# A minibinder against a Microbispora anti-sigma factor antagonist

The starting design was a helical minibinder of 81 residues, set against an anti-sigma factor antagonist from Microbispora. Nothing was measured: every structure and outcome described here was computed.

Target sequence: MECYPRLKLVAADKIGKDEMGRLHIVVGHKPPHTVLALDGELDVATAPHLDDAFVRECEAGYRKVILDVGALRFCDSYGLRMLLRLQDRCVADGGRMVLADTRGMLARVLNLTGLERALVQFETVERAAAEL

Starting design: QSAAEKRGEKMMDPKDNGGLPTKEFLKKATIRELKEMIADLKENIAAVESPRNRENAEKELATVEKELKKKIAAGYSLDEN

Computed backbone of the complex, before any changes:
Amino acid sequence: MECYPRLKLVAADKIGKDEMGRLHIVVGHKPPHTVLALDGELDVATAPHLDDAFVRECEAGYRKVILDVGALRFCDSYGLRMLLRLQDRCVADGGRMVLADTRGMLARVLNLTGLERALVQFETVERAAAEL
Amino acid sequence: QSAAEKRGEKMMDPKDNGGLPTKEFLKKATIRELKEMIADLKENIAAVESPRNRENAEKELATVEKELKKKIAAGYSLDEN
């Protein structure tokens, strides 16, 4: 005897929903720059969220992209590959993508592997914007 | 496909479970860098929500700790490669 009809949300793919919700992206526009602030975990399951956001910004005409990674708590090799792929696409379109507030393991891996030459890092979004 | 993207693909060994960094890159790290990685990995493990990502970070932590012990036993100084 339920007082209200219950909308049965299929707990469809409980694993998939948890994986998709682990990366939150906030977009901030400061023309000519777009800033994508990443909060959470970047991996094979969440990388499509970043790709979708990047595509939308490119379709809106932005070519100067700053990824604010200060709240990014995890990035694996799949996440790193996505970053490199997006940087390549940005360059191919005549733009540039850089990282801001790179911390912890991501910063160390970039420096150890020599990938900091491709994925340029700045201490802050403000410094990145000044250089782009 | 850029050189940087090809390097990233080489790092994505299917048997590696997506973890970073690999042992071959750890050999280039100084004792100071290895200690900093350990601190960072412990912080990540505490904050990560995905059980798979936590398990991978724990394996990576063990790998970094092993390399640190090797370099200390070999007599490396703090900033020596």

The binder's first helix lay by target Arg85, Asp88, Thr113 and Leu115, and in the following loop binder Gly18 hydrogen-bonded to target Ser77. The second helix touched target Thr113. The third crossed target Met105 and offered Glu36 and Asp40 to target Arg108. The next loop and the fourth helix met the target's loop residues Glu41, Asp43 and Phe74.

Each trial was built on and compared with the reference, meaning the best design so far, initially the starting design.

## Trial 1: N53R

Binder Asn53, in the fourth helix, hydrogen-bonded to target Glu41 and Asp43 and rested against target Phe74. The N53R form was predicted to perform far worse than the reference. It could not be placed reliably on the target. Arginine complements acids in charge, but was perhaps too long for a site that accommodated a short amide.

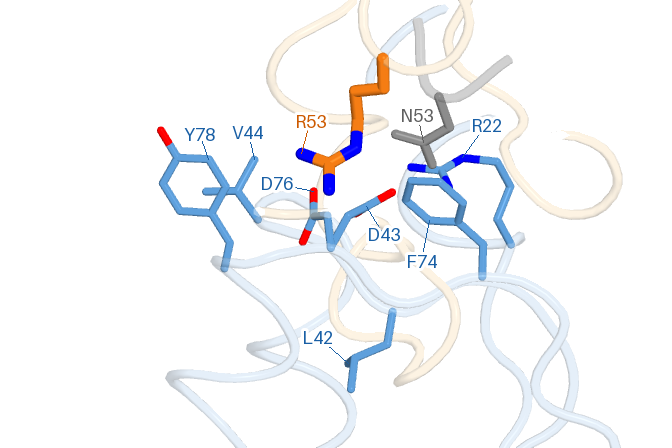
N53R laid onto the earlier design's pose near target Asp43, Phe74 and Asp76, with the old side chain gray, the new one orange and target residues blue. Throughout, dashed lines are the polar contacts of just the one model drawn; some don't hold up in repeat predictions, and the text doesn't count them.

## Trial 2: N53L

Leucine replaced the same asparagine, the partner of target Glu41 and Asp43. Of the two designs, the reference was by far the better predicted binder. The variant's position on the target was uncertain. Leucine is close to asparagine in size but its side chain cannot hydrogen-bond, which suggests that polarity mattered here too.

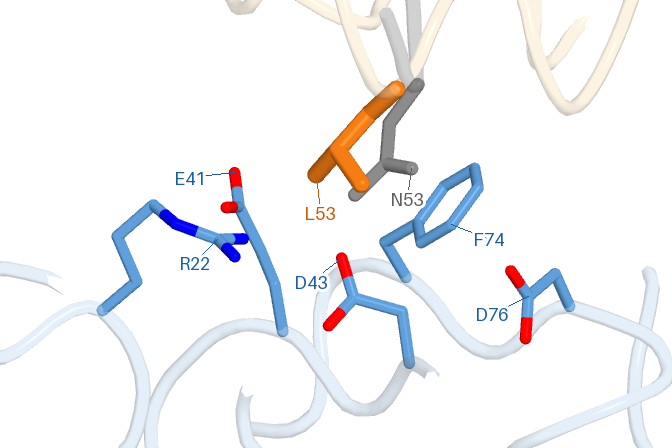
N53L beside target Glu41, Asp43 and Phe74.

## Trial 3: L20E/M37I/N53Y

Binder Leu20, in a loop, touched target Asp76 and Val109; Met37, in the third helix, touched target Met105, Arg108 and Leu112; and Asn53 bonded to the target's acidic pair. L20E/M37I/N53Y greatly weakened predicted binding. No dependable arrangement emerged, so contacts could not apportion the blame, although replacing Asn53 had already proved costly alone.

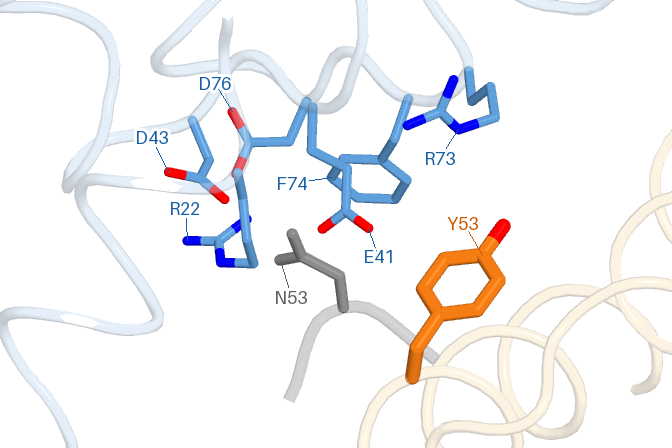
N53Y laid onto the earlier design's pose near target Glu41, Asp43 and Phe74.

## Trial 4: G8F

Binder Gly8, in the first helix, only grazed target Leu84. On this prediction, G8F would make binding much stronger. The new ring nestled among target Ser77, Leu80, Arg81, Leu84 and Leu115, and salt bridges appeared from binder Glu9 to target Arg81 and from binder Arg52 to target Asp76. Phenylalanine probably filled a largely hydrophobic hollow that glycine had left empty, and may also have steadied the helix. This variant became the reference.

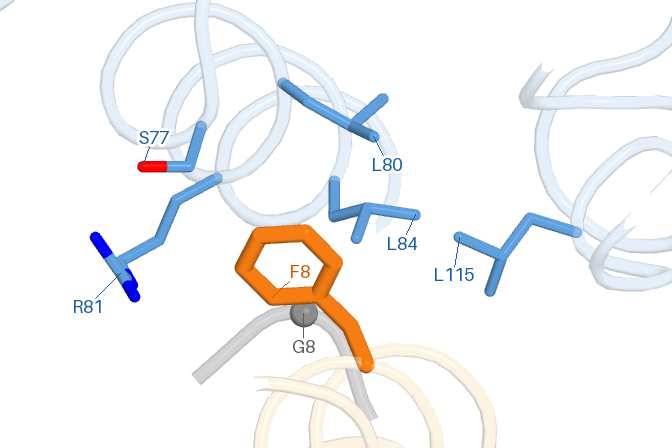
G8F among target Ser77, Leu80, Arg81, Leu84 and Leu115.

## Trial 5: T22I

Binder Thr22, a loop residue, made only glancing contact with target Met105 and Val109. T22I was computed to be affinity-enhancing. Isoleucine settled against target Met105, plausibly because it kept threonine's branched shape while offering more hydrocarbon to a nonpolar neighbor. The swap joined G8F in the reference.

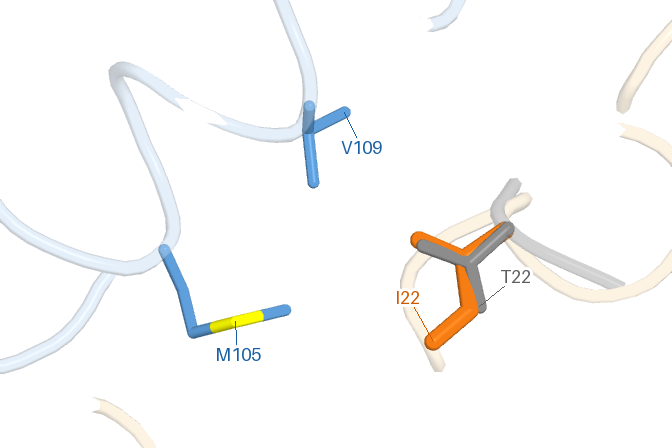
T22I beside target Met105 and Val109.

## Trial 6: E9K/E49R/N53I

Binder Glu9 paired with target Arg81, loop residue Glu49 hydrogen-bonded through its backbone to target Glu41 despite their like charges, and Asn53 engaged target Glu41, Asp43 and Phe74. Checked in silico, E9K/E49R/N53I looked like a major downgrade.

Lys9 and Arg49 scarcely reached the old partners, and Ile53 touched target Asp43 and Phe74 without hydrogen bonds. Binder Arg52 also lost its bridge to target Asp76. The lost polar contacts probably outweighed any relief of repulsion, though no swap was isolated.

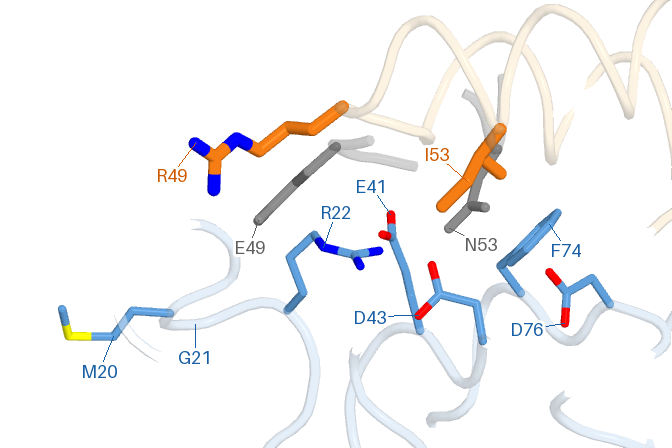
N53I and E49R near target Arg22, Glu41, Asp43 and Phe74.

## Trial 7: F8I/E36Q/D40S

Binder Phe8 occupied the leucine-lined hollow, while Glu36 and Asp40 formed salt bridges with target Arg108. The F8I/E36Q/D40S form was predicted to perform worse than the reference. Ile8 kept the target's leucines but lost its Ser77 and Arg81, Gln36 made no lasting contact, and Ser40 touched only target Gly104. Poorer filling, lost charge pairing or both could account for the decline.

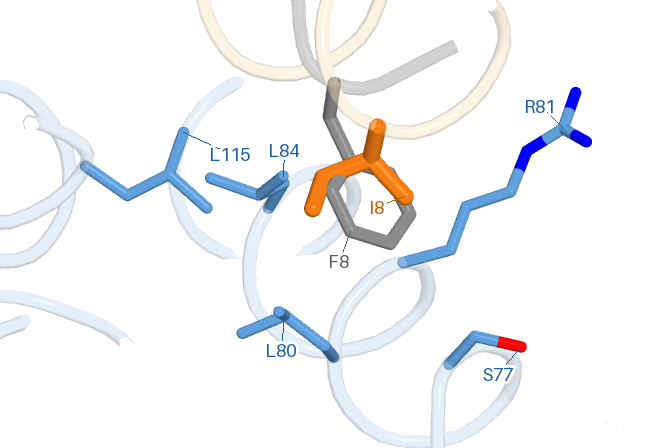
F8I among target Ser77, Leu80, Arg81, Leu84 and Leu115.

## Trial 8: M11I/F25L/D40L

Binder Met11, in the first helix, lay on target Thr113 and Leu115; Phe25, in the second, lay on target Leu112 and Thr113; and Asp40 paired with target Arg108. Between the reference and M11I/F25L/D40L, the prediction heavily favored the reference.

Ile11 kept only target Thr113, Leu25 added target Val109 to the old contacts, and Leu40 turned to target Arg103. Binder Leu41 also left target Met105. The missing salt bridge and disturbed packing were likely contributors, but their shares could not be separated.

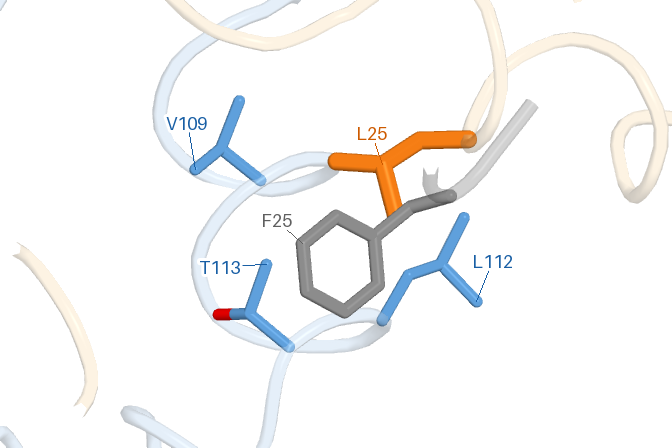
F25L beside target Val109, Leu112 and Thr113.

## Trial 9: N56V

Binder Asn56, in the fourth helix, had no consistent contact with the target. N56V left predicted binding essentially unchanged. Valine reached target Phe74 and binder Leu20 reached target Leu80, while binder Asp40 slipped off target Met105. These changes may have offset one another, and the swap was not kept.

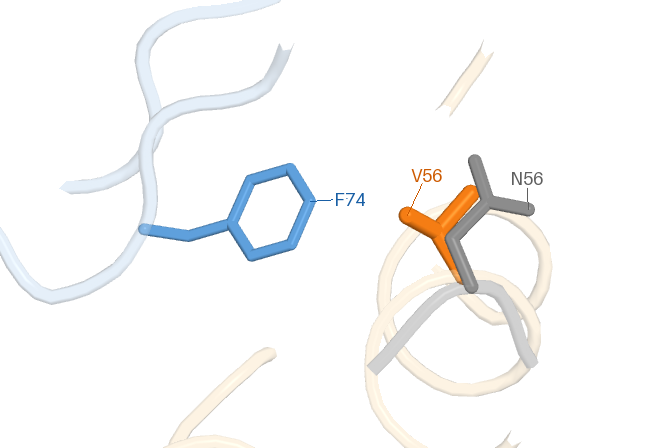
N56V beside target Phe74.

## Trial 10: S2T/R7A/R52E

Near the binder's N-terminus, Ser2 hydrogen-bonded to target Asp88 and Arg7 to the backbone of target Thr113; in the fourth helix, Arg52 paired with target Asp76. On this prediction, S2T/R7A/R52E would make binding weaker. Thr2 touched target Asp88 without hydrogen bonding, and Ala7 and Glu52 had no stable partners. Placing an acid near target Asp76 was plausibly unfavorable, but all three swaps removed polar contacts.

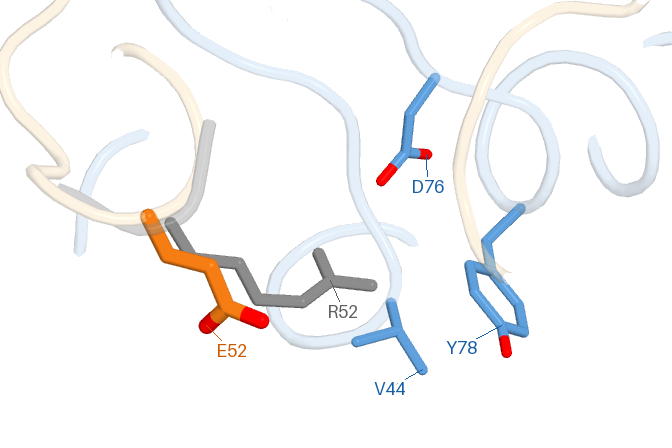
R52E near target Val44, Asp76 and Tyr78.

## Trial 11: S2R/R7K/N17V

Binder Ser2 and Arg7 bonded to target Asp88 and Thr113 respectively, and loop residue Asn17 brushed target Tyr78. S2R/R7K/N17V was computed to be sharply affinity-lowering. Val17 leaned on target Tyr78, but Arg2 and Lys7 only skimmed the surface. The lost hydrogen bonds may have contributed, though the contacts did not readily explain so large a drop.

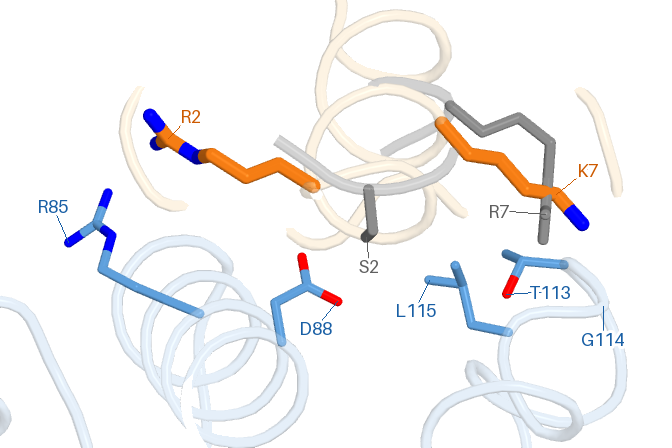
R7K and S2R near target Arg85, Asp88, Thr113 and Leu115.

## Trial 12: E24K

Binder Glu24, in the second helix, had no regular partner on the target. Checked in silico, E24K looked like a wash. Lysine found no partner either, and contacts shifted only modestly near the binder's N-terminus. The position was presumably too far from the target for its charge to matter, and the reference kept Glu24.

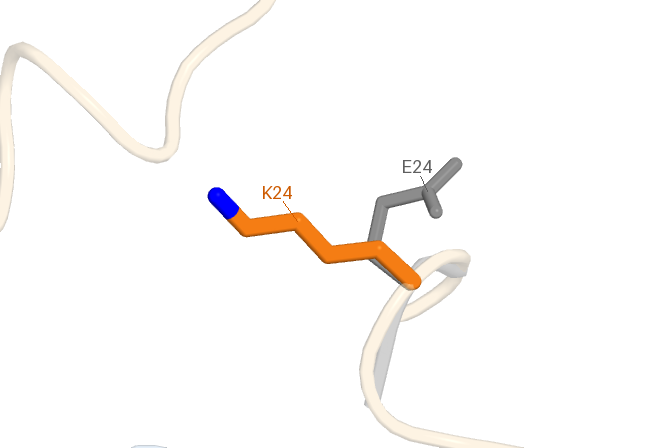
E24K, with no target residue close enough to be drawn.

## Trial 13: R7A/G19Q/N44Q

Binder Arg7 bonded to the backbone of target Thr113, loop residue Gly19 grazed target Ser77, and Asn44, in the third helix, just reached target Arg73, Phe74 and Met105. The R7A/G19Q/N44Q form was predicted to perform better than the reference.

Gln44 hydrogen-bonded to the backbone of target Arg73 and lay against target Phe74, whereas Ala7 lost contact and Gln19 remained marginal. Elsewhere, binder Asp16 gained a hydrogen bond to target Ser77, and binder Glu5 lost its bridge to target Arg85. The longer reach of Gln44 was a plausible source of the gain, although this trial did not isolate it. All three swaps entered the reference.

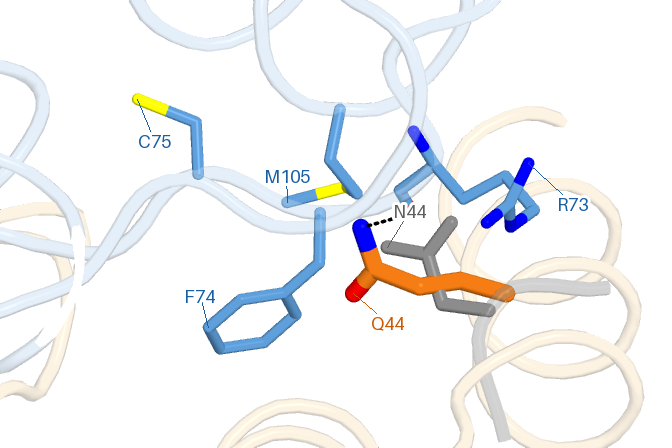
N44Q beside target Arg73, Phe74, Cys75 and Met105.

## Trial 14: E9Y

Binder Glu9, in the first helix, formed a salt bridge with target Arg81. Of the reference and the E9Y variant, the better predicted binder was the reference. Tyrosine lay along the same arginine and hydrogen-bonded to it, while binder Glu5 lost touch with target Leu84. A neutral partner apparently could not make up for the complementary charge.

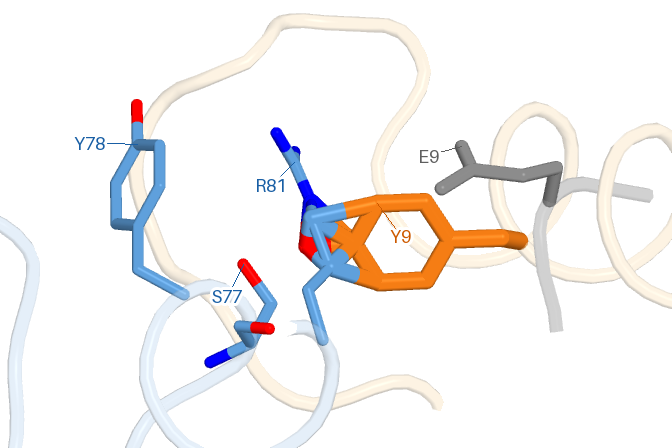
E9Y beside target Ser77, Tyr78 and Arg81.

## Trial 15: D40E/S50P/N53H

Binder Asp40 paired with target Arg108, loop residue Ser50 touched target Arg22 and bonded through its backbone to target Glu41, and Asn53 held target Glu41 and Asp43. D40E/S50P/N53H greatly weakened modelled binding.

The binder shifted on the target. Glu40 kept the salt bridge, but Pro50 hardly met target Arg22, and His53 turned to target Glu19 and Arg22. Proline has no backbone NH to donate and histidine is bulkier than asparagine, so either might have loosened the hold on the acidic loop.

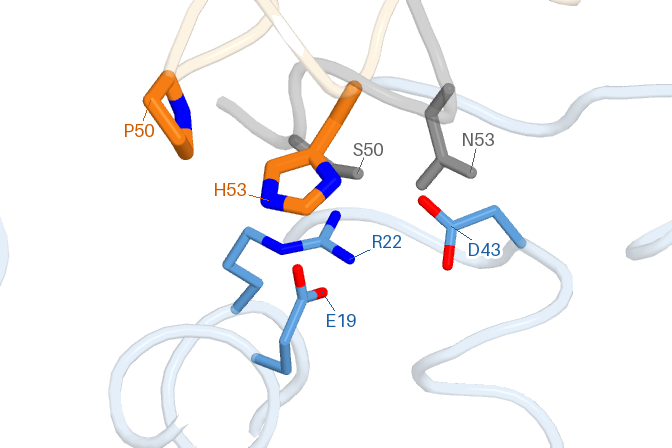
N53H and S50P near target Glu19, Arg22 and Asp43, with the old binder laid onto the new pose.

## Trial 16: M11H

Binder Met11 rested on target Thr113 and Leu115. On this prediction, M11H would make binding weaker. Histidine made no sustained contact, and nearby binder Phe8 lost target Arg81 and Leu84, although binder Arg52 regained its bridge to target Asp76. Flexible, nonpolar methionine probably suited this patch better than a polar ring and may have helped seat Phe8.

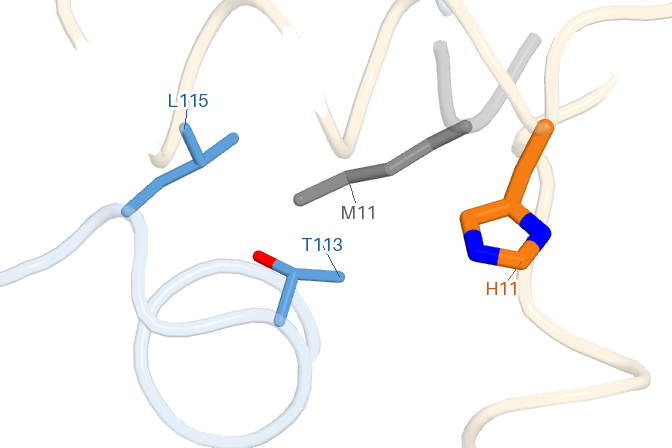
M11H beside target Thr113 and Leu115.

## Trial 17: Q44K

Binder Gln44 bonded to the backbone of target Arg73 and touched target Phe74. Q44K was computed to be affinity-lowering. Lysine preserved the contact with the ring but lost the hydrogen bond, suggesting that length alone was insufficient and that the amide itself contributed.

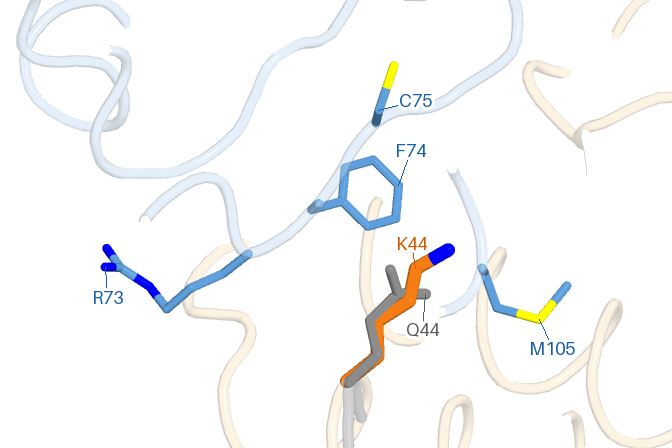
Q44K beside target Arg73, Phe74, Cys75 and Met105.

## Trial 18: V48Y

Binder Val48, in the loop after the third helix, sat against target Glu41 and Phe74. Checked in silico, V48Y looked like a severe downgrade. Tyrosine kept target Phe74 and hydrogen-bonded to the backbone of target Arg73, but left target Glu41, which also lost its bond to the backbone of binder Ser50. The larger ring probably displaced the binder's loop, costing more than the new bond returned.

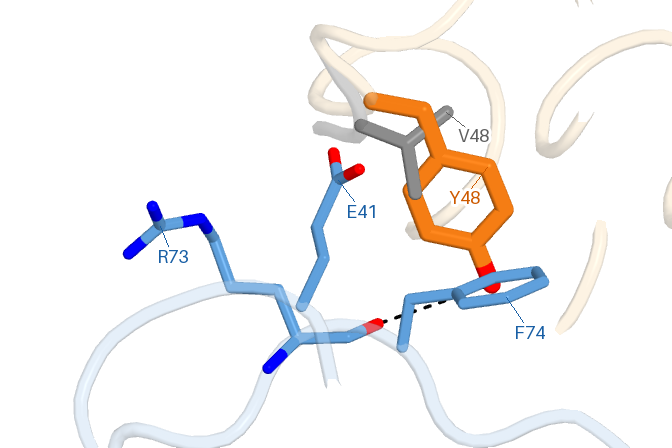
V48Y beside target Glu41, Arg73 and Phe74.

## The design carrying R7A/G8F/G19Q/T22I/N44Q

The best design overall came from trial 13. It had a confidently modelled interface and was predicted to bind far better than the starting design.

Final design: QSAAEKAFEKMMDPKDNGQLPIKEFLKKATIRELKEMIADLKEQIAAVESPRNRENAEKELATVEKELKKKIAAGYSLDEN

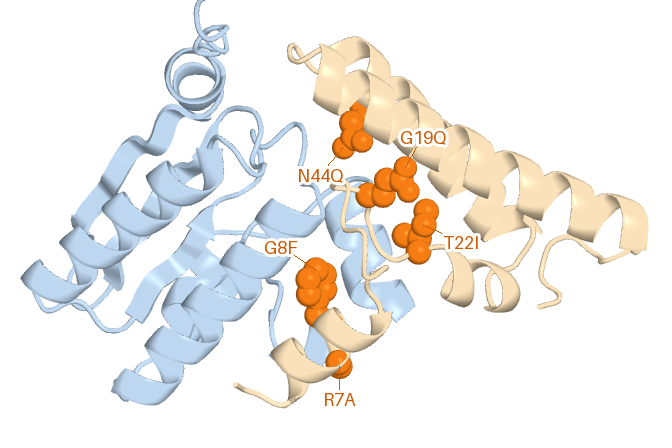
The whole final complex, with the target pale blue, the binder pale orange and the side chains that differ from the start as orange spheres.

## What this target wants from a binder

The predictions favored hydrophobic side chains on the target's helices. The clearest gain came from phenylalanine at binder position 8, against target Leu80, Leu84 and Leu115. Methionine was preferred to histidine at binder position 11, and isoleucine to threonine at position 22, beside target Met105.

At the target's loops, they favored amides of suitable reach: binder Asn53 for target Glu41 and Asp43, and binder Gln44 for the backbone of target Arg73. Every variant lacking Asn53 fared far worse, including both single swaps. Opposite the arginines in the target's helices they favored acids: binder Glu9 for target Arg81 and, on evidence from combined swaps only, binder Glu36 and Asp40 for target Arg108.

The predictions argued against replacing binder Asn53, putting a bulky ring in place of compact Val48, or trading the Glu9 salt bridge for a neutral contact. Binder positions 24 and 56 tolerated the swaps tried without benefit. An added contact was no guarantee of better predicted binding, especially when it came at the expense of the hydrogen bonds around target Glu41.